# Design review: a minibinder against a GSKIP domain-containing protein

Target, a GSKIP domain-containing protein from Neoptera (possibly a single domain of it): MESNGETIIQWKKEAQSVLNDIKLHVQDVELSNLQPPSSGVYFNITTLENKKFCIYLGRPGFKVVGNNYDDITIVNNNQVYETPYALLNNISDQYAQSFENLITNKLLELKEKN

Starting minibinder, 83 residues: RVIRFKDGLALVLEPPEQLDVRIRRRGRRATITITNLYEDPDNPEDNGIITHVRDDGTVIISVILKPGQTFELDIPFDRLVNQ

Backbone model:
């Protein structure tokens, strides 16, 4: 790949944006220790249910590639999600609850200021 | 008013006739600001959340605000379905 530095930087920036966007809905999310491919980036999630996944993010979108951190052994997964939220709603049964909890906490903040 | 999200969730904002709802995009994020404009203290209900699941699997989260309260939610813009 002739512009590897720029492409890798672009995908790492995109992944960091995703990490920031979903961190309230998971136990943990971090960039993978794997060497990123030219086509995208890997990151690792621990869901609220304490399930672990490795996720590929590239031009097609988000796809589960492993059932553990830094694991890319799932090779026949055709399920690609356009957004990390659709992916989380599929792999994490508690995802909707985490959004409800966010709203609840915001309302509790209103009560405390009264 | 109903705010729909691409993950299949929806917020129902109550009471709808009293609410001012504004969605402001700031880069990749959006701020949803809901204000209950009602000044009459005759509606003194406390804040509340009610959650239920529709038959099609959609999760509905209903949020109730007291008169005069402002509620803000900061989310990624691409999470919103076109309003």
């Amino acid at each position: 790949m002739e512009s590897n530095g720029e492409t890798i930087i672009q995908w790492k920036k995109e992944a960091q944006s995703v990490l920031n966007d979903i961190k309230l809905h998971v136990q943990d999310v971090e960039l993978s220790n794997l060497q990123p491919p030219s086509s995208g980036v890997y990151f690792n999630i621990t869901t609220l249910e304490n399930k672990k996944f490795c996720i590929y993010l590239g031009r097609p979108g988000f796809k589960v590639v492993g059932n553990n951190y830094d694991d890319i052994t799932i090779v026949n997964n055709n399920q690609v999600y356009e957004t990390p939220y659709a992916l989380l709603n599929n792999i994490s049964d508690q995802y909707a609850q985490s959004f409800e909890n966010l709203i609840t906490n915001k309302l509790l903040e209103l009560k405390e200021k009264n | 008013r109903v705010i729909r999200f691409k993950d299949g969730l929806a917020l129902v904002l109550e009471p709808p006739e009293q609410l001012d709802v504004r969605i402001r995009r700031r880069g990749r994020r959006a701020t949803i600001t809901i204000t209950n404009l009602y000044e009459d203290p005759d509606n003194p209900e406390d804040n509340g959340i009610i959650t239920h699941v529709r038959d099609d699997g959609t999760v509905i989260i209903s949020v109730i605000l007291k008169p005069g309260q402002t509620f803000e939610l900061d989310i990624p813009f691409d999470r919103l379905v076109n309003q």

The site on the target was mostly helical. It included acidic E14 and D21, a patch around T83, P84 and Y85, and a stretch where Y95, F99, I103, L107 and L110 lay among polar residues such as E100, T104 and K111.

All binding effects below were estimated from modeled structures, and none was tested in an experiment. Each trial made one or more swaps in the incumbent, the best binder up to that point.

## 1. D78E

Binder D78 sat in a loop, with unknown contacts because the starting design could not be placed reliably on the target. Glutamate was predicted to stabilize the complex and was carried forward. E78 hydrogen-bonded to target T83 and rested against T83 and Y85. Its extra methylene probably brought the carboxylate within reach of the threonine.

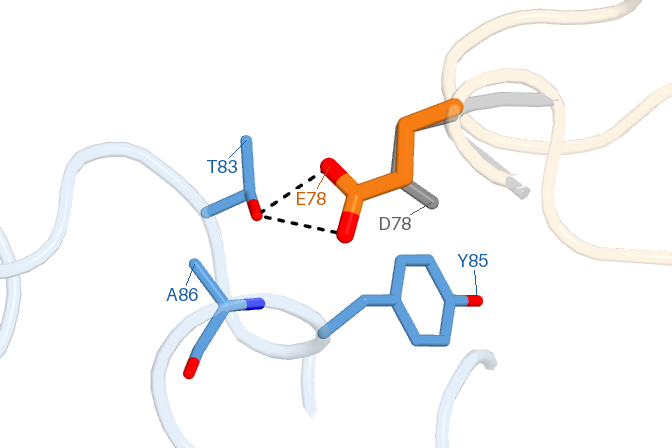
D78E near target T83, Y85 and A86 (blue), with the old side chain (gray) overlaid on the pose of the new one (orange). Only one of the repeated predictions is pictured each time, with dashes for its possible hydrogen bonds; the text follows the consensus of the predictions, so the two can differ.

## 2. R29K

In the binder's fourth strand, R29 hydrogen-bonded to target Y85 and the backbone of target D21. Computed binding went down with lysine, and the incumbent stayed. The variant had no dependable binding mode. Since the charge was preserved, the likely loss was arginine's ability to bridge two partners.

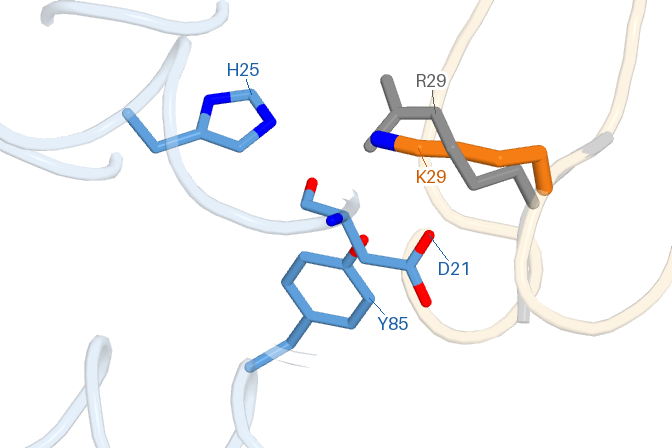
R29K overlaid on the earlier pose, beside target D21, H25 and Y85.

## 3. R28Y

Binder loop residue R28 formed salt bridges with target E14 and D21 and touched target P84. The calculation disfavored tyrosine, so R28 remained. No clear placement emerged, plausibly because a neutral ring could not replace a positive charge between two acids.

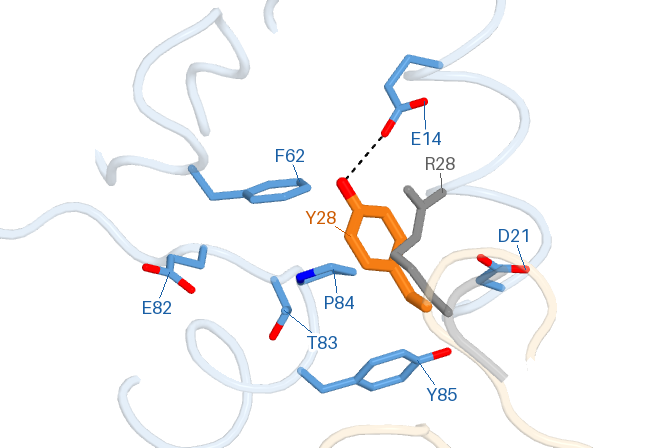
R28Y among target E14, D21, F62, P84 and Y85.

## 4. L9F

L9, in the binder's second strand, lay against target F99. Phenylalanine was expected to hurt greatly and was dropped. The binder's position became uncertain. Both side chains are hydrophobic, which suggested that the larger, stiffer ring fitted poorly at the interface or within the binder.

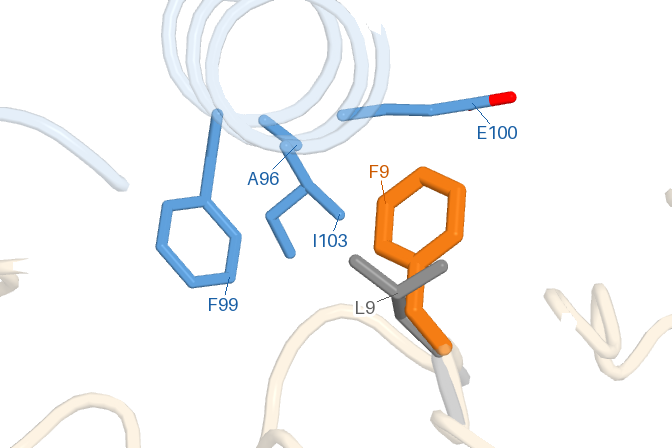
L9F overlaid on the earlier pose, with target A96, F99, E100 and I103.

## 5. E78Q

Binder E78 had a hydrogen bond to target T83 and a contact with target Y85. The predicted effect of glutamine was negative, and the incumbent stood. The modeled complex was too uncertain to assign contacts. Glutamine has nearly the same reach as glutamate, so the carboxylate itself appeared to matter.

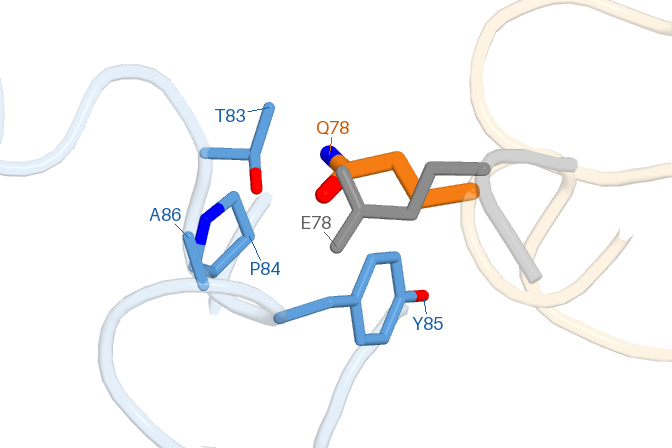
E78Q overlaid on the earlier pose, near target T83, P84, Y85 and A86.

## 6. R29Y

Tyrosine replaced the binder arginine that linked target Y85 and the target D21 backbone. The swap was predicted to destabilize the complex strongly and was discarded. It yielded no reliable arrangement of the chains. A rigid ring with one hydroxyl probably could not reproduce arginine's hydrogen bonds, and it also lacked the charge.

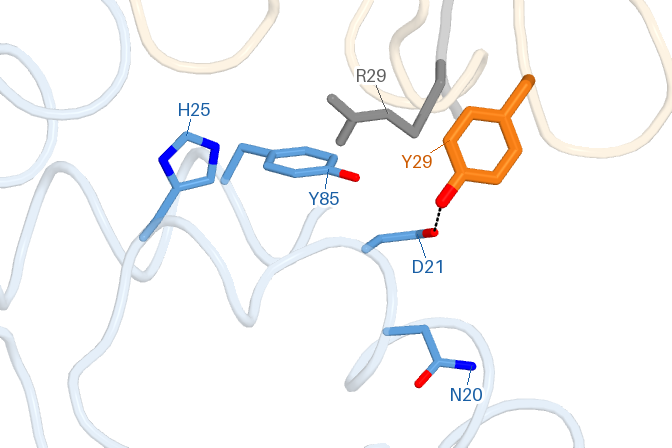
R29Y beside target N20, D21, H25 and Y85.

## 7. I75N

I75, in the binder's seventh strand, contacted target F99. With asparagine, computed binding fell sharply, so I75 stayed. The variant could not be placed with confidence. A polar amide was probably a poor neighbor for the phenyl ring, and losing a β-branched residue may also have weakened the strand.

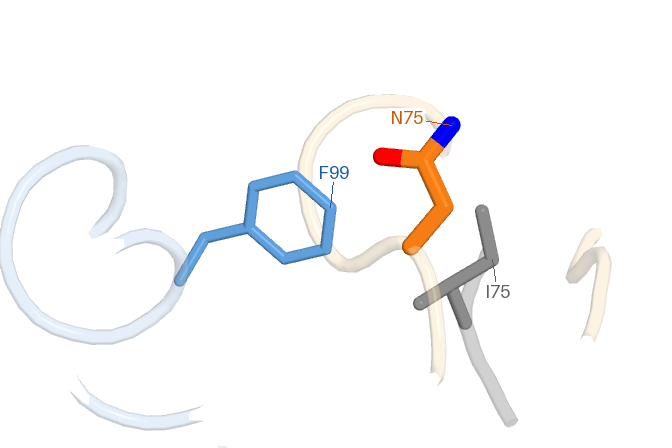
I75N overlaid on the earlier pose, next to target F99.

## 8. E78M

Methionine took the place of the binder glutamate that met target T83 and Y85. It was strongly disfavored by the calculation and was not kept. The binding geometry was unresolved. Methionine offers length but little hydrogen bonding, which could explain why it fared worse than glutamine.

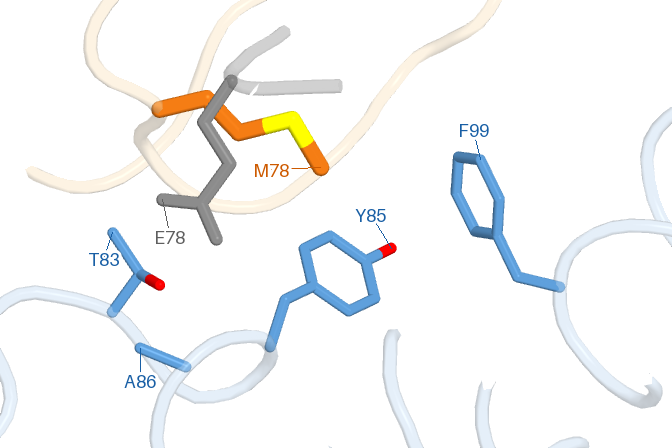
E78M with target T83, Y85, A86 and F99.

## 9. H52L

H52, in the binder's fifth strand, made no consistent contact with the target. Computed binding went up markedly with leucine, and this variant became the incumbent.

L52 packed against target I103, and the surrounding interface shifted. Binder I50 reached target L107, while binder R54 formed a salt bridge with target E100, which binder I60 also touched. Binder N47 and I49 left target K111, and I49 also left target L107. Replacing a polar ring with an aliphatic side chain probably let the sheet settle onto the hydrophobic face of the helix.

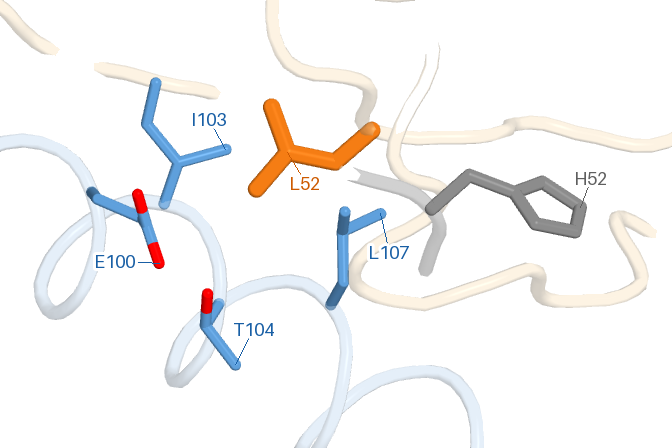
H52L with the old binder overlaid on the new pose, facing target E100, I103, T104 and L107.

## 10. F5S/T31D/R79F

In the binder, first-strand F5 touched target F99 and I103, and fourth-strand T31 had no steady partner. Loop residue R79 lay against target Y95 and F99, hydrogen-bonding to the tyrosine. The combined predicted effect was positive, and all three swaps were carried forward.

F79 contacted target Y85, Y95 and F99, whereas S5 only grazed F99 and D31 had no lasting target contact. Binder R28, L52 and P76 gained contacts with target Y85, L107 and F99, respectively, while binder R29 lost hydrogen bonds to target H25 and the D21 backbone. A phenyl ring among three aromatics was a plausible source of the gain, but no swap was tested alone.

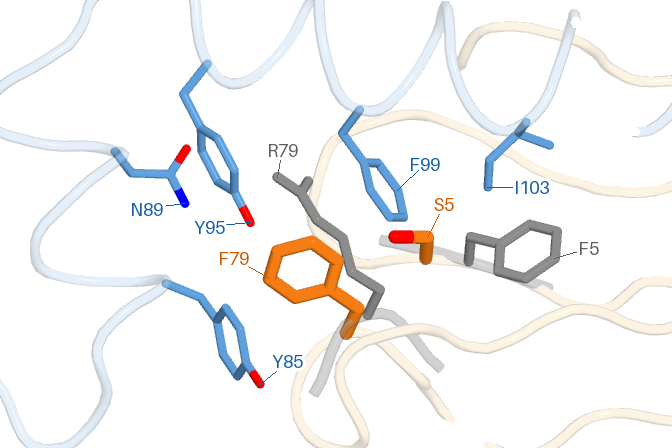
R79F and F5S with target Y85, N89, Y95, F99 and I103.

## 11. R29K/E78D/F79M

Binder R29 touched target D21 and hydrogen-bonded to target Y85. Binder E78 bonded to target T83, and binder F79 met the three target aromatics. Together the swaps were expected to hurt badly, and none was kept.

K29 and D78 stayed in contact with the target but lost both hydrogen bonds. M79 reached only target F99, and binder R28 left target Y85. The thinner network around Y85 probably contributed, though this trial could not divide the cost among the swaps.

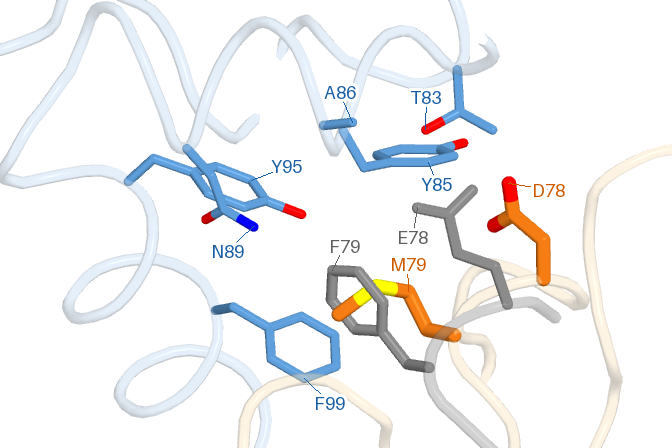
F79M and E78D near target T83, Y85, Y95 and F99.

## 12. I60N/V63L/F79Y

In the binder's sixth strand, I60 touched target E100 and T104, and V63 touched target L107, L110 and K111. Binder F79 lay against target Y85, Y95 and F99. The calculation disfavored the set, leaving the incumbent in place.

N60 hydrogen-bonded to target E100 and T104, and Y79 to target Y95. However, L63 lost target L110, and binder R28 lost target Y85. The new bonds may not have repaid the lost packing and the cost of taking polar groups out of water, but the individual effects were unresolved.

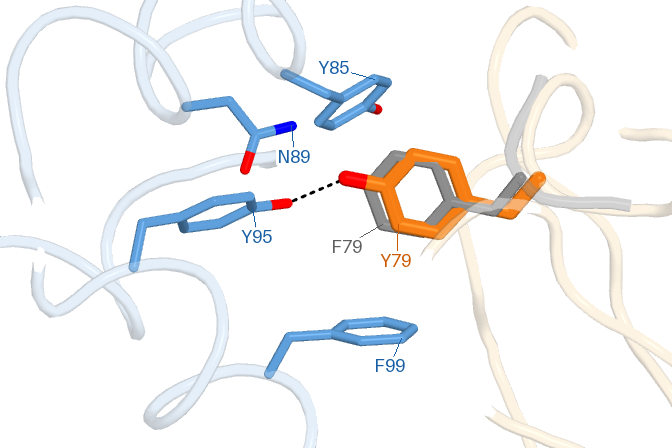
F79Y among target Y85, N89, Y95 and F99.

## 13. I64H

Binder I64, also in the sixth strand, hydrogen-bonded through its backbone to target N114. Computed binding was about the same with histidine, and the incumbent kept I64. H64 made the same bond, presumably because a main-chain interaction depends little on the side chain.

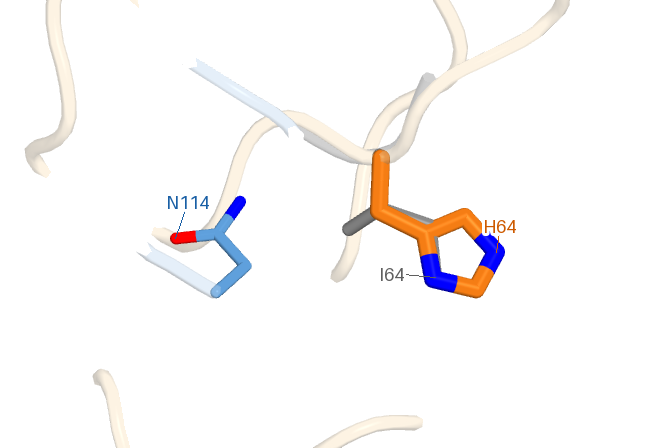
I64H beside target N114.

## 14. L52Y/V63A/L65F

Binder L52 contacted target I103, T104 and L107. In the sixth strand, V63 met target L107, L110 and K111, and L65 met target L110. The combination was predicted to destabilize the complex and was set aside.

Y52 exchanged target T104 for E100, A63 lost target L107, and F65 retained target L110. Binder I61 gained target T104 and K111, but binder D7 and L9 left target F99, and binder F71 left target L110. Changing three side-chain sizes may have shifted the sheet on the helix, although no single swap could be blamed.

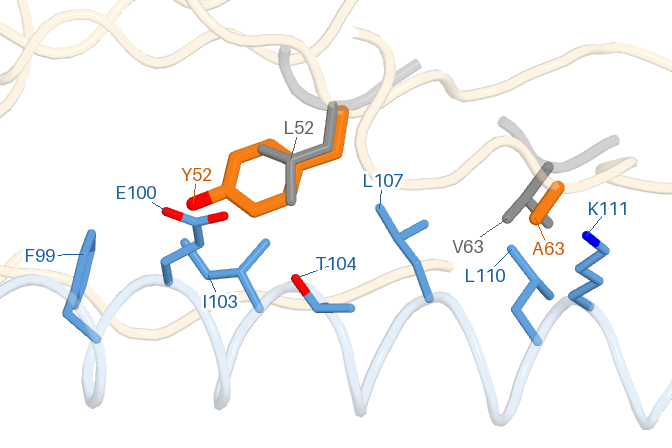
L52Y and V63A along target E100, I103, T104, L107, L110 and K111.

## 15. R29K

Lysine was tried alone again, now in a binder whose R29 rested on target D21 and hydrogen-bonded to target Y85. The predicted effect was strongly negative, and arginine stayed. K29 touched both partners but made no hydrogen bond to Y85, pointing to a need for the guanidinium group. This swap alone could have accounted for much of the decline in trial 11.

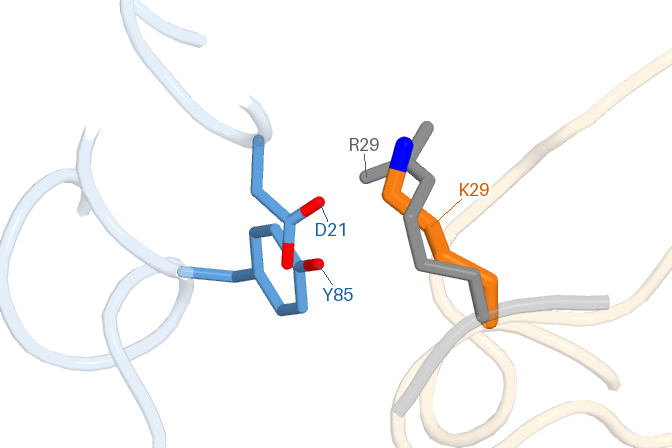
R29K with target D21 and Y85.

## 16. R29I

Isoleucine replaced the same binder arginine beside target D21 and Y85. Computed binding dropped steeply, and the incumbent held. I29 merely brushed Y85, and binder E78 lost its contact with that ring. A short, nonpolar side chain apparently supplied neither the reach nor the hydrogen bonding needed here.

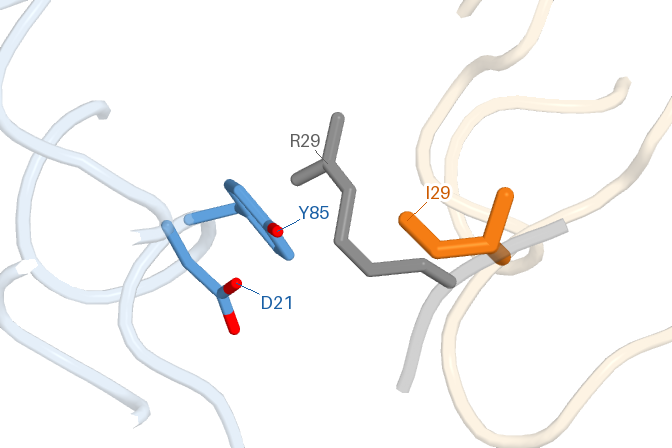
R29I next to target D21 and Y85.

## 17. R54F

R54, in the binder's fifth strand, formed a salt bridge with target E100. Phenylalanine was expected to hurt and was not adopted.

F54 still touched E100 but could not pair with its charge, the likeliest cost. Binder D7, L52 and F79 also lost contacts with target F99, T104 and Y85, respectively. Binder R29 regained its hydrogen bonds to target H25 and the D21 backbone, evidently without making up the difference.

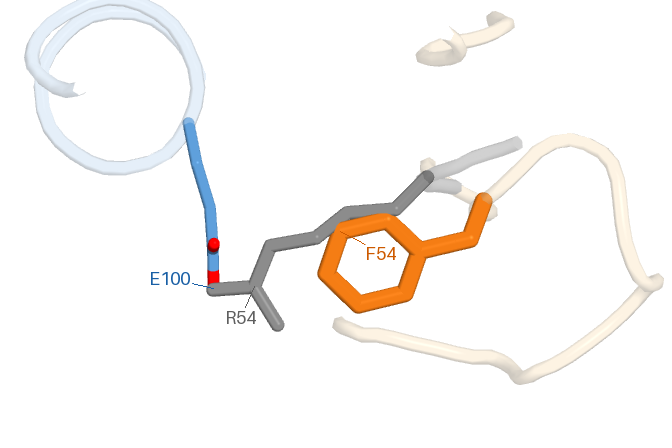
R54F facing target E100.

## 18. R28N

Binder R28 now formed a salt bridge with target E14 and lay along target P84 and Y85. The calculation heavily disfavored asparagine, so the incumbent was unchanged. N28 made only glancing contact with target D21 and Y85, and binder P76 left target F99. As with tyrosine, removing the positive charge probably mattered, here compounded by a shorter reach.

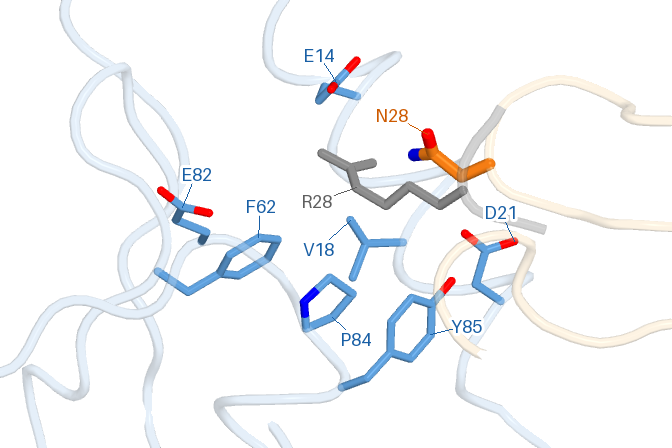
R28N among target E14, V18, D21, P84 and Y85.

## 19. D7P

Binder loop residue D7 touched target F99. The predicted effect of proline was roughly neutral, and D7 was retained. P7 kept that contact and added target A96. The position seemed tolerant of quite different side chains, and the extra contact brought no clear benefit.

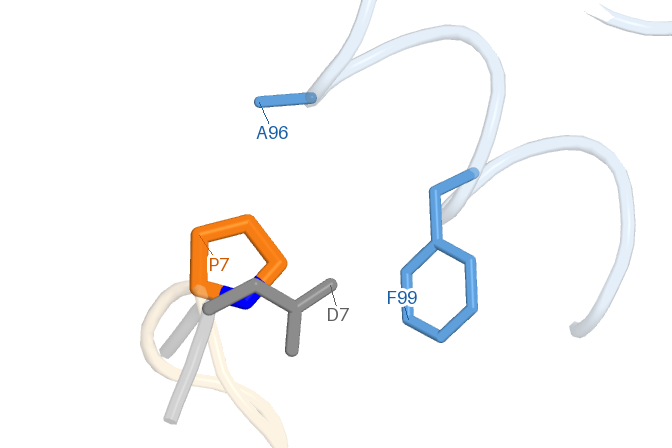
D7P near target A96 and F99.

## The resulting design

The best design overall carried F5S/T31D/H52L/D78E/R79F. Its computed binding was far above that of the start, and its interface was modeled with confidence.

Final sequence: RVIRSKDGLALVLEPPEQLDVRIRRRGRRADITITNLYEDPDNPEDNGIITLVRDDGTVIISVILKPGQTFELDIPFEFLVNQ

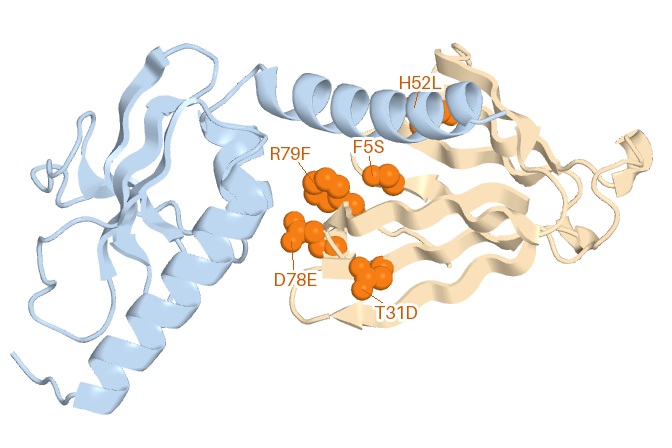
The whole final complex, with the target pale blue, the binder pale orange and the side chains that differ from the start as orange spheres.

## What this target wants from a binder

The predictions favored an aliphatic sheet face against the target helix from F99 to L110. Leucine at binder position 52 gave the clearest gain, and binder L9 and I75 both lay against target F99. Binder I50, I60, I61, V63, L65, L73 and the aromatic F71 completed that surface. Phenylalanine at binder position 79 appeared to suit target Y85, Y95 and F99, though it was only ever changed alongside other residues.

Around this hydrophobic center, the predictions favored long, charged binder side chains: R28 for target E14, R29 for target D21 and Y85, E78 for target T83, and R54 for target E100.

They argued against even conservative replacements in the binder, such as lysine at 29 and aspartate or glutamine at 78. They also disfavored neutral residues in place of those four charged ones, phenylalanine at 9 and asparagine at 75. Binder positions 7 and 64 each tolerated the one swap tried, without a predicted gain.